# Interface changes in a minibinder against a Thalassotalea DUF6746 protein

The starting design was an 84-residue, three-helix minibinder modelled against a DUF6746 family protein from Thalassotalea. Helices 1 and 3 lay along the target's hydrophobic N-terminal helix, and helix 1 also met a polar loop and a second helical surface.

Target sequence (possibly a single domain): MNKRTFSILSALLLLASSIQAQEKYNHFASLEAKDTQAALCNLAAFNETLKAITAKEALTPEDMVKVHELTYTLENAVIRLQQDLNTIAEDLESVHLASERLDADTVKSSGQTYLTATELLLNRQSCR

Starting sequence: SRPDAVVEMIISGFAEHLRKILRIYRAGGGRLSGEDRRRVERMFRRKLRRNRRLLERNLFPEEETEEILEAIRIAHDVFMKMLQ

Predicted starting complex, target first:
């Protein structure tokens, strides 16, 4: 085992066995997206960073580390939005089926839930 | 440097992997169900494939690549045993 590989093993074992070591990497930890607003706000903020990096004429290895780390946050946001879109699709199906059975109460209630959720996607969110 | 950046990507990616496992563990009330363990193992296999590709694309020697992947496996197993 060479010197570089031993250093990697040591760092990985420290992470695996120590909450303090894991907390050191919290500066590089991905942000979770607890709700639609957090997902959209994380996209907005981290897209600005990604845009700045991709606009450079030449990308350094250090730039690639930054991209590698920030894309965990972007992934979390995108996954949350996929979940939100699935929920929206379910509410929309509820409205559609309720309309077929002339169930006005369900059209109004599922319709309002659908409209509230889609407004979050259409409107600019107040971030930070 | 390129090799230093690759090493940093491996270490930080492993920290993220552990955080994902811990999130599943906490969501399960401080335990991993059999289904959770299968999910974690699928996540880990994908992580290994991505790290192998990363190392190979950046021209790490084959022997060193296998040693690094084994180090990742050892550390993963240590963490999983800690959560028992």
């Amino acid at each position: 085992m060479n010197k570089r590989t031993f250093s990697i093993l040591s760092a990985l074992l420290l992470l695996a066995s120590s909450i303090q070591a894991q907390e050191k990497y919290n500066h590089f930890a991905s942000l979770e997206a607890k709700d639609t607003q957090a997902a959209l706000c994380n996209l907005a903020a981290f897209n600005e960073t990604l845009k700045a990096i991709t606009a450079k004429e030449a990308l350094t290895p250090e730039d690639m580390v930054k991209v590698h780390e920030l894309t965990y946050t972007l992934e979390n946001a995108v996954i949350r939005l996929q979940q939100d879109l699935n929920t929206i699709a379910e509410d929309l199906e509820s409205v559609h089926l309720a309309s077929e059975r002339l169930d006005a109460d369900t059209v109004k209630s599922s319709g309002q839930t659908y409209l509230t959720a889609t407004e979050l996607l259409l409107n600019r969110q107040s971030c930070r | 440097s390129r090799p230093d950046a690759v090493v940093e990507m491996i270490i930080s990616g492993f920290a993220e992997h552990l955080r994902k496992i811990l999130r599943i563990y906490r969501a399960g009330g401080g335990r991993l169900s059999g289904e959770d363990r299968r999910r974690v193992e699928r996540m880990f296999r994908r992580k290994l494939r991505r790290n192998r590709r990363l190392l190979e694309r950046n021209l790490f020697p084959e022997e060193e690549t296998e040693e690094i992947l084994e180090a990742i496996r050892i550390a993963h197993d240590v963490f999983m045993k800690m959560l028992q």

All structures and outcomes here were computed, and none was measured. Each round altered the parent sequence, meaning the best design up to that point. Residues are the binder's unless assigned to the target.

## Round 1

Glu8Gln+Leu18Phe+Ala75His replaced residues touching, respectively, target Val65, Leu15, and the Leu12/Leu13 pair. The net result was poorer predicted binding. Gln8 removed a like-charge approach to target Glu69, Phe18 reached target Ala16, and His75 hydrogen-bonded to the target Leu13 backbone. These apparent gains did not explain the decline.

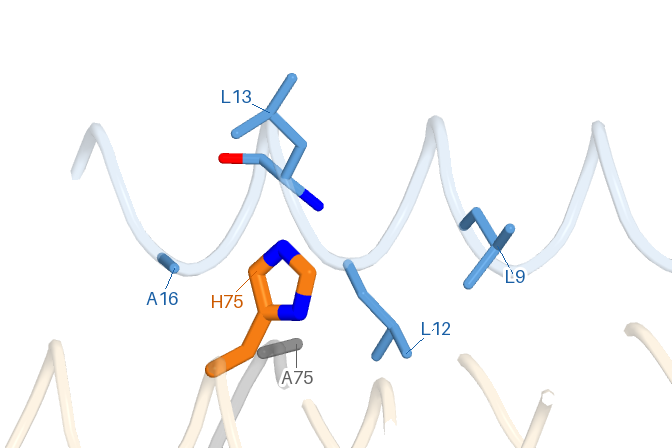
Ala75His beside target Leu12, Leu13 and Ala16, with the old side chain gray, the new one orange and target residues blue. Dashes in these pictures mark polar contacts in a single prediction; the text follows the consensus of the predictions, so the two can differ.

## Round 2

Ala5Gly+Met9Leu+Ile11Tyr+Arg23Trp altered packing against target Pro61 (Ala5), Met64, Val65 and His68 (Met9), and Ala11 and Tyr25 (Ile11), plus Arg23's salt bridge to target Glu32. Incorporating these changes was predicted to reduce affinity sharply. No reliable complex emerged. Glycine may have weakened the helix, and tryptophan could not supply arginine's charge.

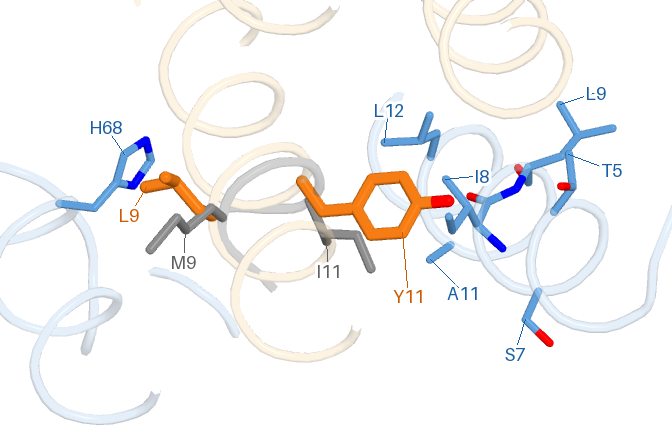
Met9Leu+Ile11Tyr laid onto the parent's pose, with target Ile8, Ala11, Leu12 and His68.

## Round 3

Ala5Leu+Arg23Gln+Glu67Lys changed the alanine against target Pro61, the arginine paired with target Glu32, and a glutamate grazing the target's N-terminus. Against the target, this form was predicted to perform far worse than the parent sequence. Leu5 added target Val65, but Gln23 lacked the salt bridge and Ser12 lost its hydrogen bond to target Glu69. The polar losses probably outweighed the extra packing.

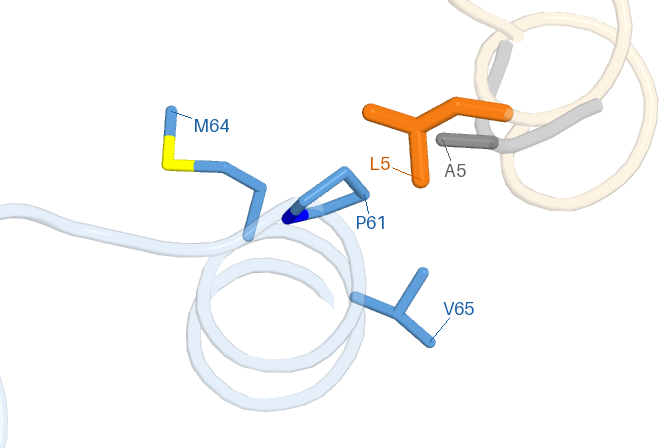
Ala5Leu with target Pro61, Met64 and Val65.

## Round 4

Ser1Ala+Val7Gln+Met9Trp involved Ser1's backbone hydrogen bond to target Glu62, Val7's contacts with target Arg4 and Ile8, and Met9's seat among target Met64, Val65 and His68. Introducing these changes greatly decreased predicted affinity. The binder could not be placed reliably, perhaps because rigid tryptophan fitted poorly where flexible methionine had sat.

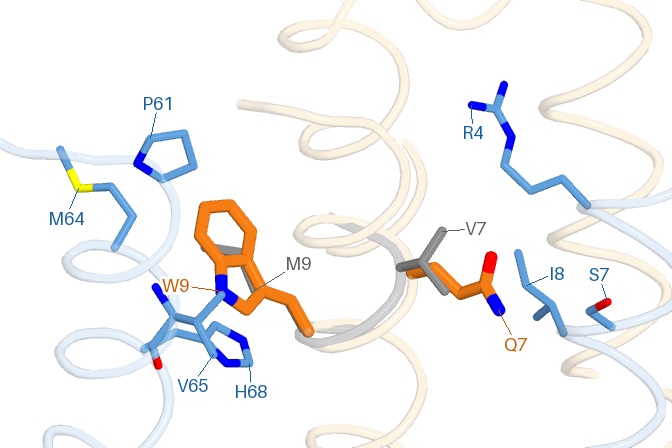
Val7Gln+Met9Trp laid onto the parent's pose, with target Arg4, Ile8, Met64, Val65 and His68.

## Round 5

Ser1Tyr+Val7Tyr+Glu67Asn+Ala71Leu replaced residues beside target Glu62, Arg4/Ile8, Thr5 and Leu9, respectively. The outcome was much poorer predicted binding. The binding geometry was uncertain, although larger side chains at positions 7 and 71 could have crowded the target's N-terminal helix.

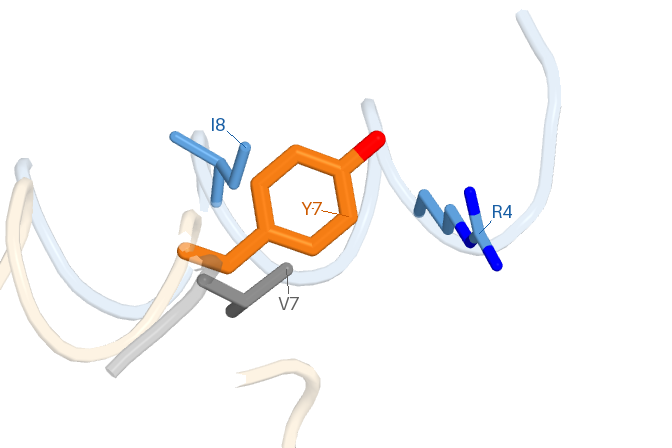
Val7Tyr with target Arg4 and Ile8.

## Round 6

Pro3Glu+Ala15Glu+Arg19Gln+Ala75Phe changed a proline skimming target Arg4 and residues resting on target Leu15/Tyr25, Ala29 and Leu12/Leu13, respectively. Incorporating the set was predicted to boost affinity, and this variant became the parent sequence.

Glu3 formed a salt bridge with target Arg4, and Glu15 hydrogen-bonded to target His27. Gln19, whose amide can both donate and accept hydrogen bonds, engaged target Asn26 and the backbone of target Phe28 and Ser30. Phe75 presented a larger hydrophobic surface to the same leucines. Better matching of both the polar loop and the nonpolar helix was a plausible cause, though no change was isolated.

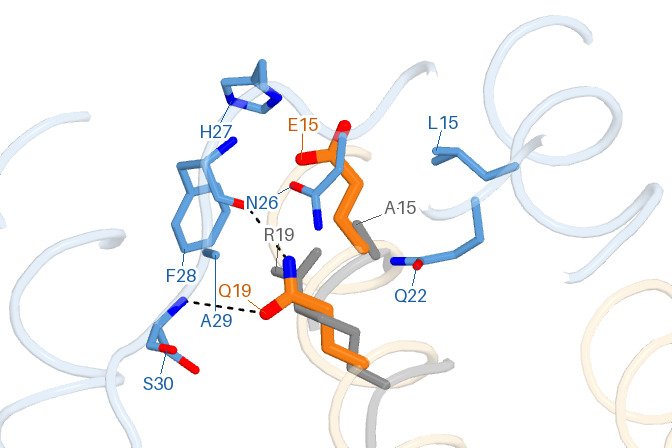
Arg19Gln+Ala15Glu with target Gln22, Asn26, His27, Phe28 and Ser30.

## Round 7

Gly13Ile+Leu22Lys+Phe79Leu replaced a glycine just within reach of target His68 and Tyr72, a leucine against target Ile19, and a phenylalanine against target Ala16. In the predictions, this form bound far worse than the parent sequence. No dependable arrangement was found. Isoleucine may have lacked room, and charged lysine probably made a poor neighbour for target Ile19.

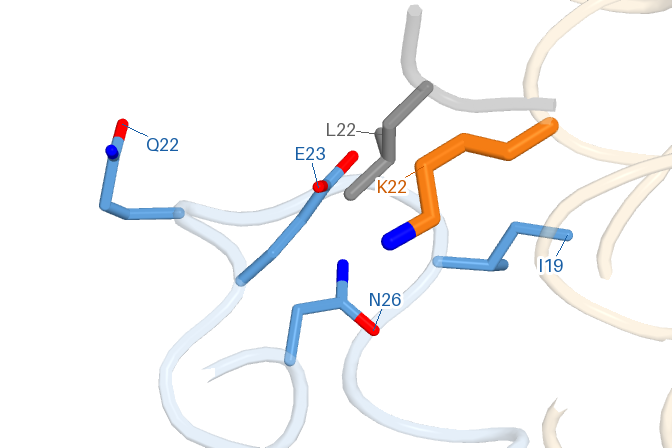
Leu22Lys with target Ile19, Gln22, Glu23 and Asn26.

## Round 8

Gln19Thr+Lys20Gln+Arg23Thr+Glu64Asn altered Gln19's hydrogen bonds to the target loop, the salt bridges from Lys20 and Arg23 to target Glu32, and that from Glu64 to target Arg4. Introducing these changes lowered computed affinity steeply. The complex was poorly defined, plausibly because shorter, neutral side chains could not maintain this polar network.

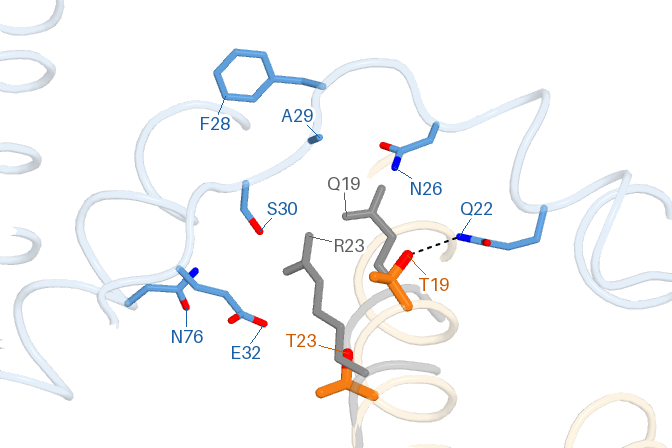
Gln19Thr+Arg23Thr with target Asn26, Phe28, Ser30 and Glu32.

## Round 9

Arg37Glu+Phe60Tyr+Phe79Ala changed an arginine without a consistent partner and phenylalanines touching target Arg4 and Ala16, respectively. On balance, predicted binding was about the same, and the parent sequence was kept. Tyr60 and Ala79 preserved those contacts, and Val78 also reached target Ala16, suggesting that the ring at position 79 was dispensable.

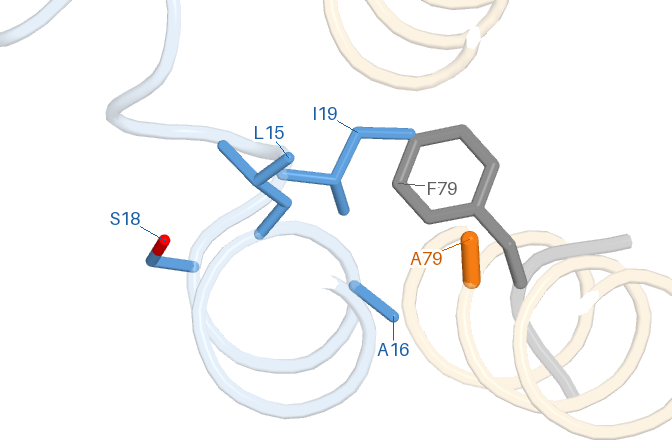
Phe79Ala with target Leu15, Ala16, Ser18 and Ile19.

## Round 10

Arg2Lys+Gln19Lys+Lys47Gln involved Arg2's marginal contact with target Pro61, Gln19's bonds to the target loop, and Lys47's hydrogen bond to target Tyr72. Incorporating these changes was expected to reduce affinity greatly. Lys19 merely leaned on target Phe28, Gln47 disengaged, and Glu15 lost a hydrogen bond to target His27. Weaker anchoring of the loop probably contributed.

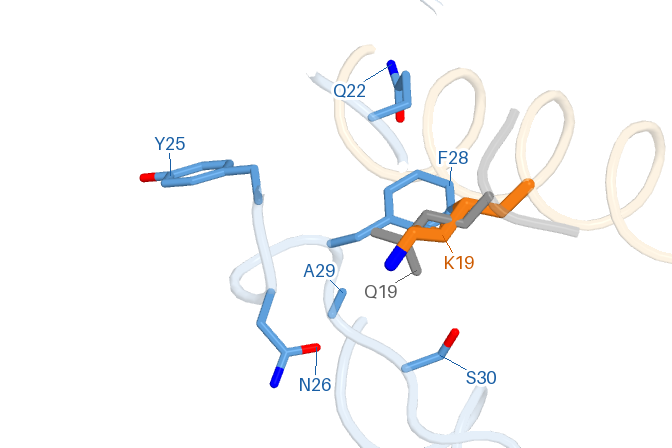
Gln19Lys with target Asn26, Phe28, Ala29 and Ser30.

## Round 11

Met9Thr+Gly13Trp+Arg46Tyr replaced the methionine against target Met64, Val65 and His68, the glycine near target Tyr72, and an arginine paired with target Glu75. This form was modelled as binding far worse than the parent sequence. Its placement was unresolved. Reduced packing, crowding at position 13 and the missing positive charge were all possible causes.

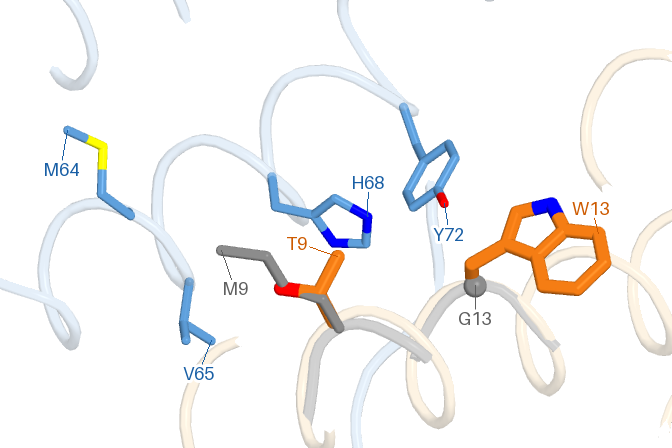
Met9Thr+Gly13Trp laid onto the parent's pose, with target Met64, Val65, His68 and Tyr72.

## Round 12

Glu8Lys+Gln19Tyr+Lys47Phe+Phe75Ala changed residues contacting the target's Val65, polar loop, Tyr72 and Leu12/Leu13, respectively. Introducing the set decreased predicted affinity. Lys8 kept its contact, but Tyr19 traded the loop hydrogen bonds for packing against target Ile19, Phe47 found no lasting partner, and Ala75 lost target Leu13. Either the polar or the hydrophobic losses could have been responsible.

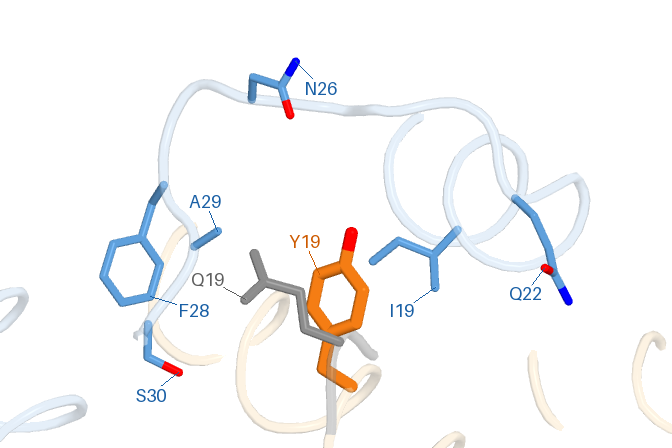
Gln19Tyr with target Ile19, Asn26, Phe28 and Ser30.

## Round 13

Val7Glu+Leu22Ala+Phe75Ala replaced hydrophobic residues against target Ile8, Ile19 and Leu12/Leu13, respectively. The overall effect was poorer predicted binding. Glu7 gained a salt bridge to target Arg4, but Ala22 scarcely reached target Ile19, Ala75 retained only target Leu12, and Phe14 lost target Leu15 and Ala16. The new charge pair apparently could not offset thinner packing.

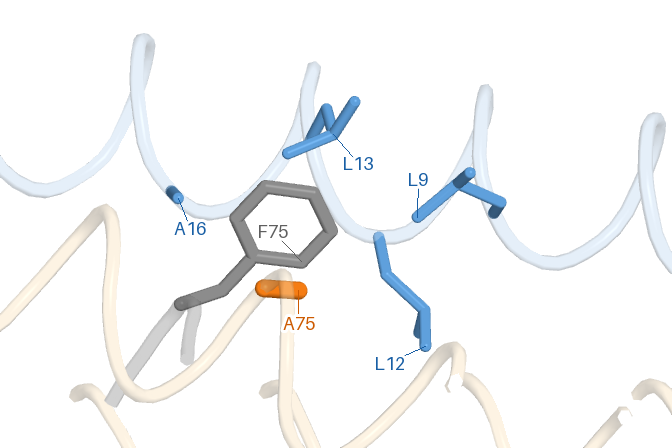
Phe75Ala with target Leu9, Leu12, Leu13 and Ala16.

## Round 14

Glu16Asp+Phe79Ala+Met82Arg changed residues lying against target Tyr72, Ala16 and Ser17/Ser18, respectively. Incorporating these changes was predicted to raise affinity, and this variant became the parent sequence.

Asp16 kept target Tyr72 and added a hydrogen bond to target Ser30. Arg82 bonded to the target Ser17 backbone and, through its own backbone, to target Gln20. Phe79Ala and that Gln20 bond had both appeared in round 9 without a net gain, so the Asp16 and Arg82 side chains, suited to polar partners, were the likelier contributors.

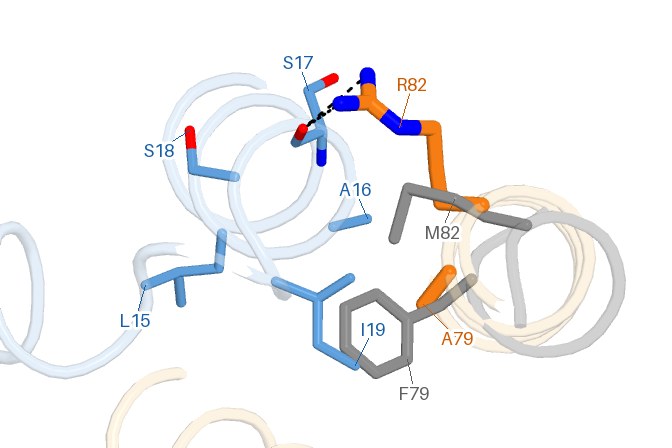
Met82Arg+Phe79Ala with target Ala16, Ser17, Ser18 and Ile19.

## Round 15

Gln19Phe+Arg23Pro+Ile68Pro replaced residues that hydrogen-bonded to the target Ser30 backbone, paired with target Glu32 and rested on target Ile8, respectively. Against the target, this form was computed to perform far worse than the parent sequence. Phe19 kept only target Ala29, and the prolines made little or no contact. Lacking a backbone NH, they may also have distorted their helices.

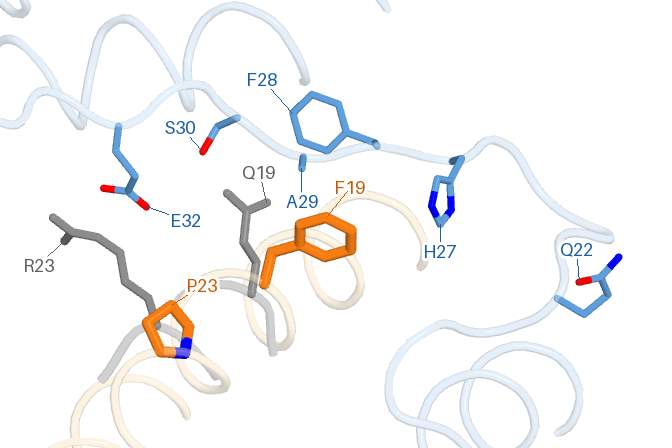
Gln19Phe+Arg23Pro with target Ala29, Ser30 and Glu32.

## Round 16

Glu15Ala+Gln19Arg+Lys47His+Ala79His changed the hydrogen-bond partners of target His27 and Ser30, a lysine now only brushing target Tyr72, and an alanine against target Ala16. Introducing these changes decreased modelled affinity. Arg19 bonded to the backbone of target Gln22 and Phe28, and His79 to target Gln22, but Ala15 lost target His27. The return to the starting residues at 15 and 19 was consistent with a role for Glu15 and Gln19, without proving it.

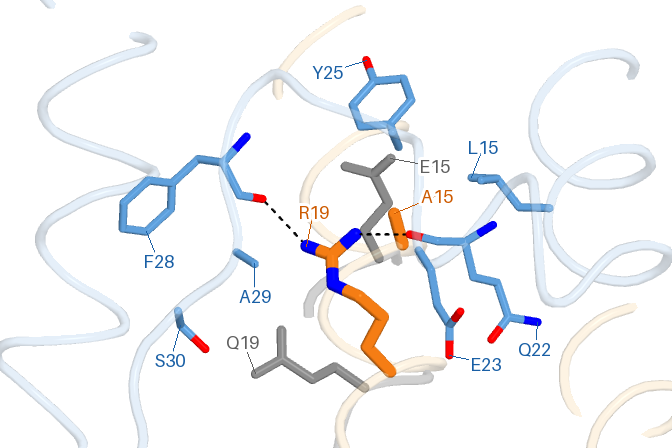
Gln19Arg+Glu15Ala with target Leu15, Gln22, Tyr25 and Phe28.

## Round 17

Gln19Leu+Lys20Asn+Glu64Val altered polar links to target Ser30 (Gln19), Glu32 and Asn76 (Lys20), and Asn2, Arg4 and Thr5 (Glu64). The upshot was much poorer predicted binding. Leu19 touched only target Ala29, Asn20 had no stable partner, and Val64 just grazed target Thr5. Losing hydrogen bonds and salt bridges in separate regions probably explained the drop.

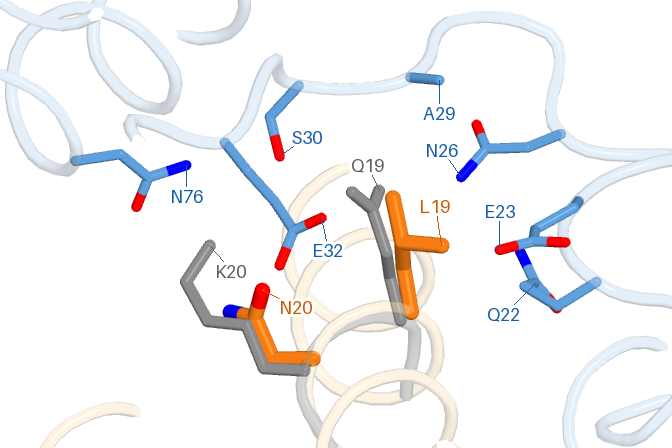
Gln19Leu+Lys20Asn with target Ala29, Ser30, Glu32 and Asn76.

## Round 18

Gly13Ala+Leu18Glu+Pro61Ile changed the glycine near target His68 and Tyr72, a leucine against target Leu15 and Ile19, and a proline lightly contacting target Arg4. Incorporating the set was predicted to cut affinity severely. Ala13 and Glu18 kept the same neighbours, so contacts alone explained little, though Ser12 lost packing against target Glu69. Placing a carboxylate against hydrophobic residues may have carried a desolvation cost.

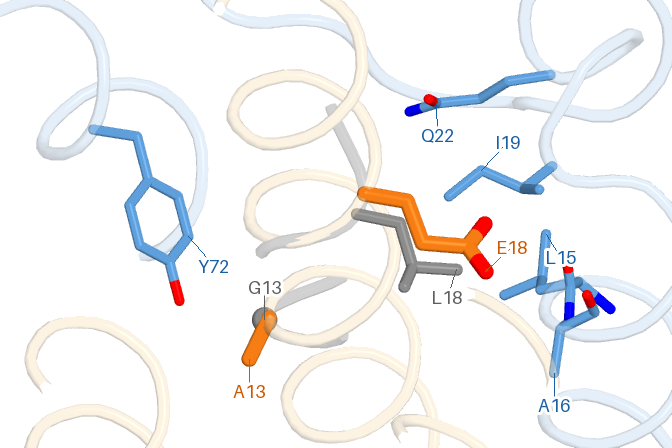
Leu18Glu+Gly13Ala with target Leu15, Ile19 and Tyr72.

## Round 19

Val7Phe+Ile11Thr+Arg23Lys+Leu83Phe replaced residues engaging target Ile8, Ala11, Glu32 and Ile19/Gln20, respectively. This form was predicted to bind far worse than the parent sequence. Phe7 added target Arg4, Thr11 shifted to target Ile8, and Phe83 lost target Gln20. Lys23 kept the charge but not the salt bridge, suggesting that arginine's reach and geometry mattered.

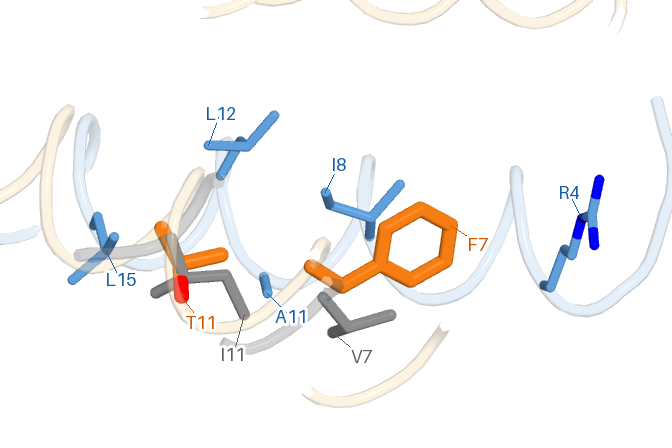
Ile11Thr+Val7Phe with target Arg4, Ile8 and Ala11.

## The best design and the target's preferences

The best design came from round 14 and was predicted to bind far better than the start, with a confidently modelled interface. It carried Pro3Glu+Ala15Glu+Glu16Asp+Arg19Gln+Ala75Phe+Phe79Ala+Met82Arg.

Final sequence: SREDAVVEMIISGFEDHLQKILRIYRAGGGRLSGEDRRRVERMFRRKLRRNRRLLERNLFPEEETEEILEAIRIFHDVAMKRLQ

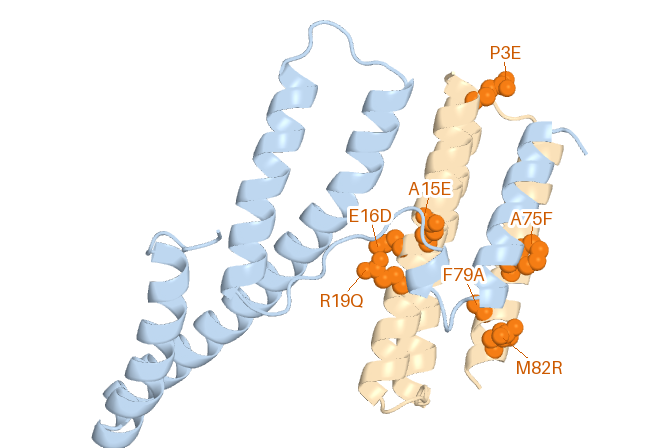
The final complex, with the target pale blue, the binder pale orange and side chains differing from the start as orange spheres.

Because changes always came in groups, preferences at single positions remained inferences. Along the target's N-terminal helix and adjoining Ile19, the predictions favored a hydrophobic face built from Val7, Ile11, Phe14, Leu18, Leu22, Ile68 and Phe75, while alanine sufficed at 79. Against target Met64 to Tyr72, they favored keeping flexible Met9 and minimal Gly13.

At the target's polar loop, the predictions favored hydrogen bonding from Glu15, Asp16 and Gln19, with Arg82 meeting the backbone of target Ser17. Every variant that replaced Gln19 fared worse. Complementary charges completed the interface: Glu3 and Glu64 for target Arg4, Lys20 and Arg23 for target Glu32, and Arg46 and Arg50 for target Glu75. The predictions disfavored combinations that removed such charge pairs, enlarged position 13, put charge at 18 or 22, shrank Phe75, or placed proline within the contacting helices.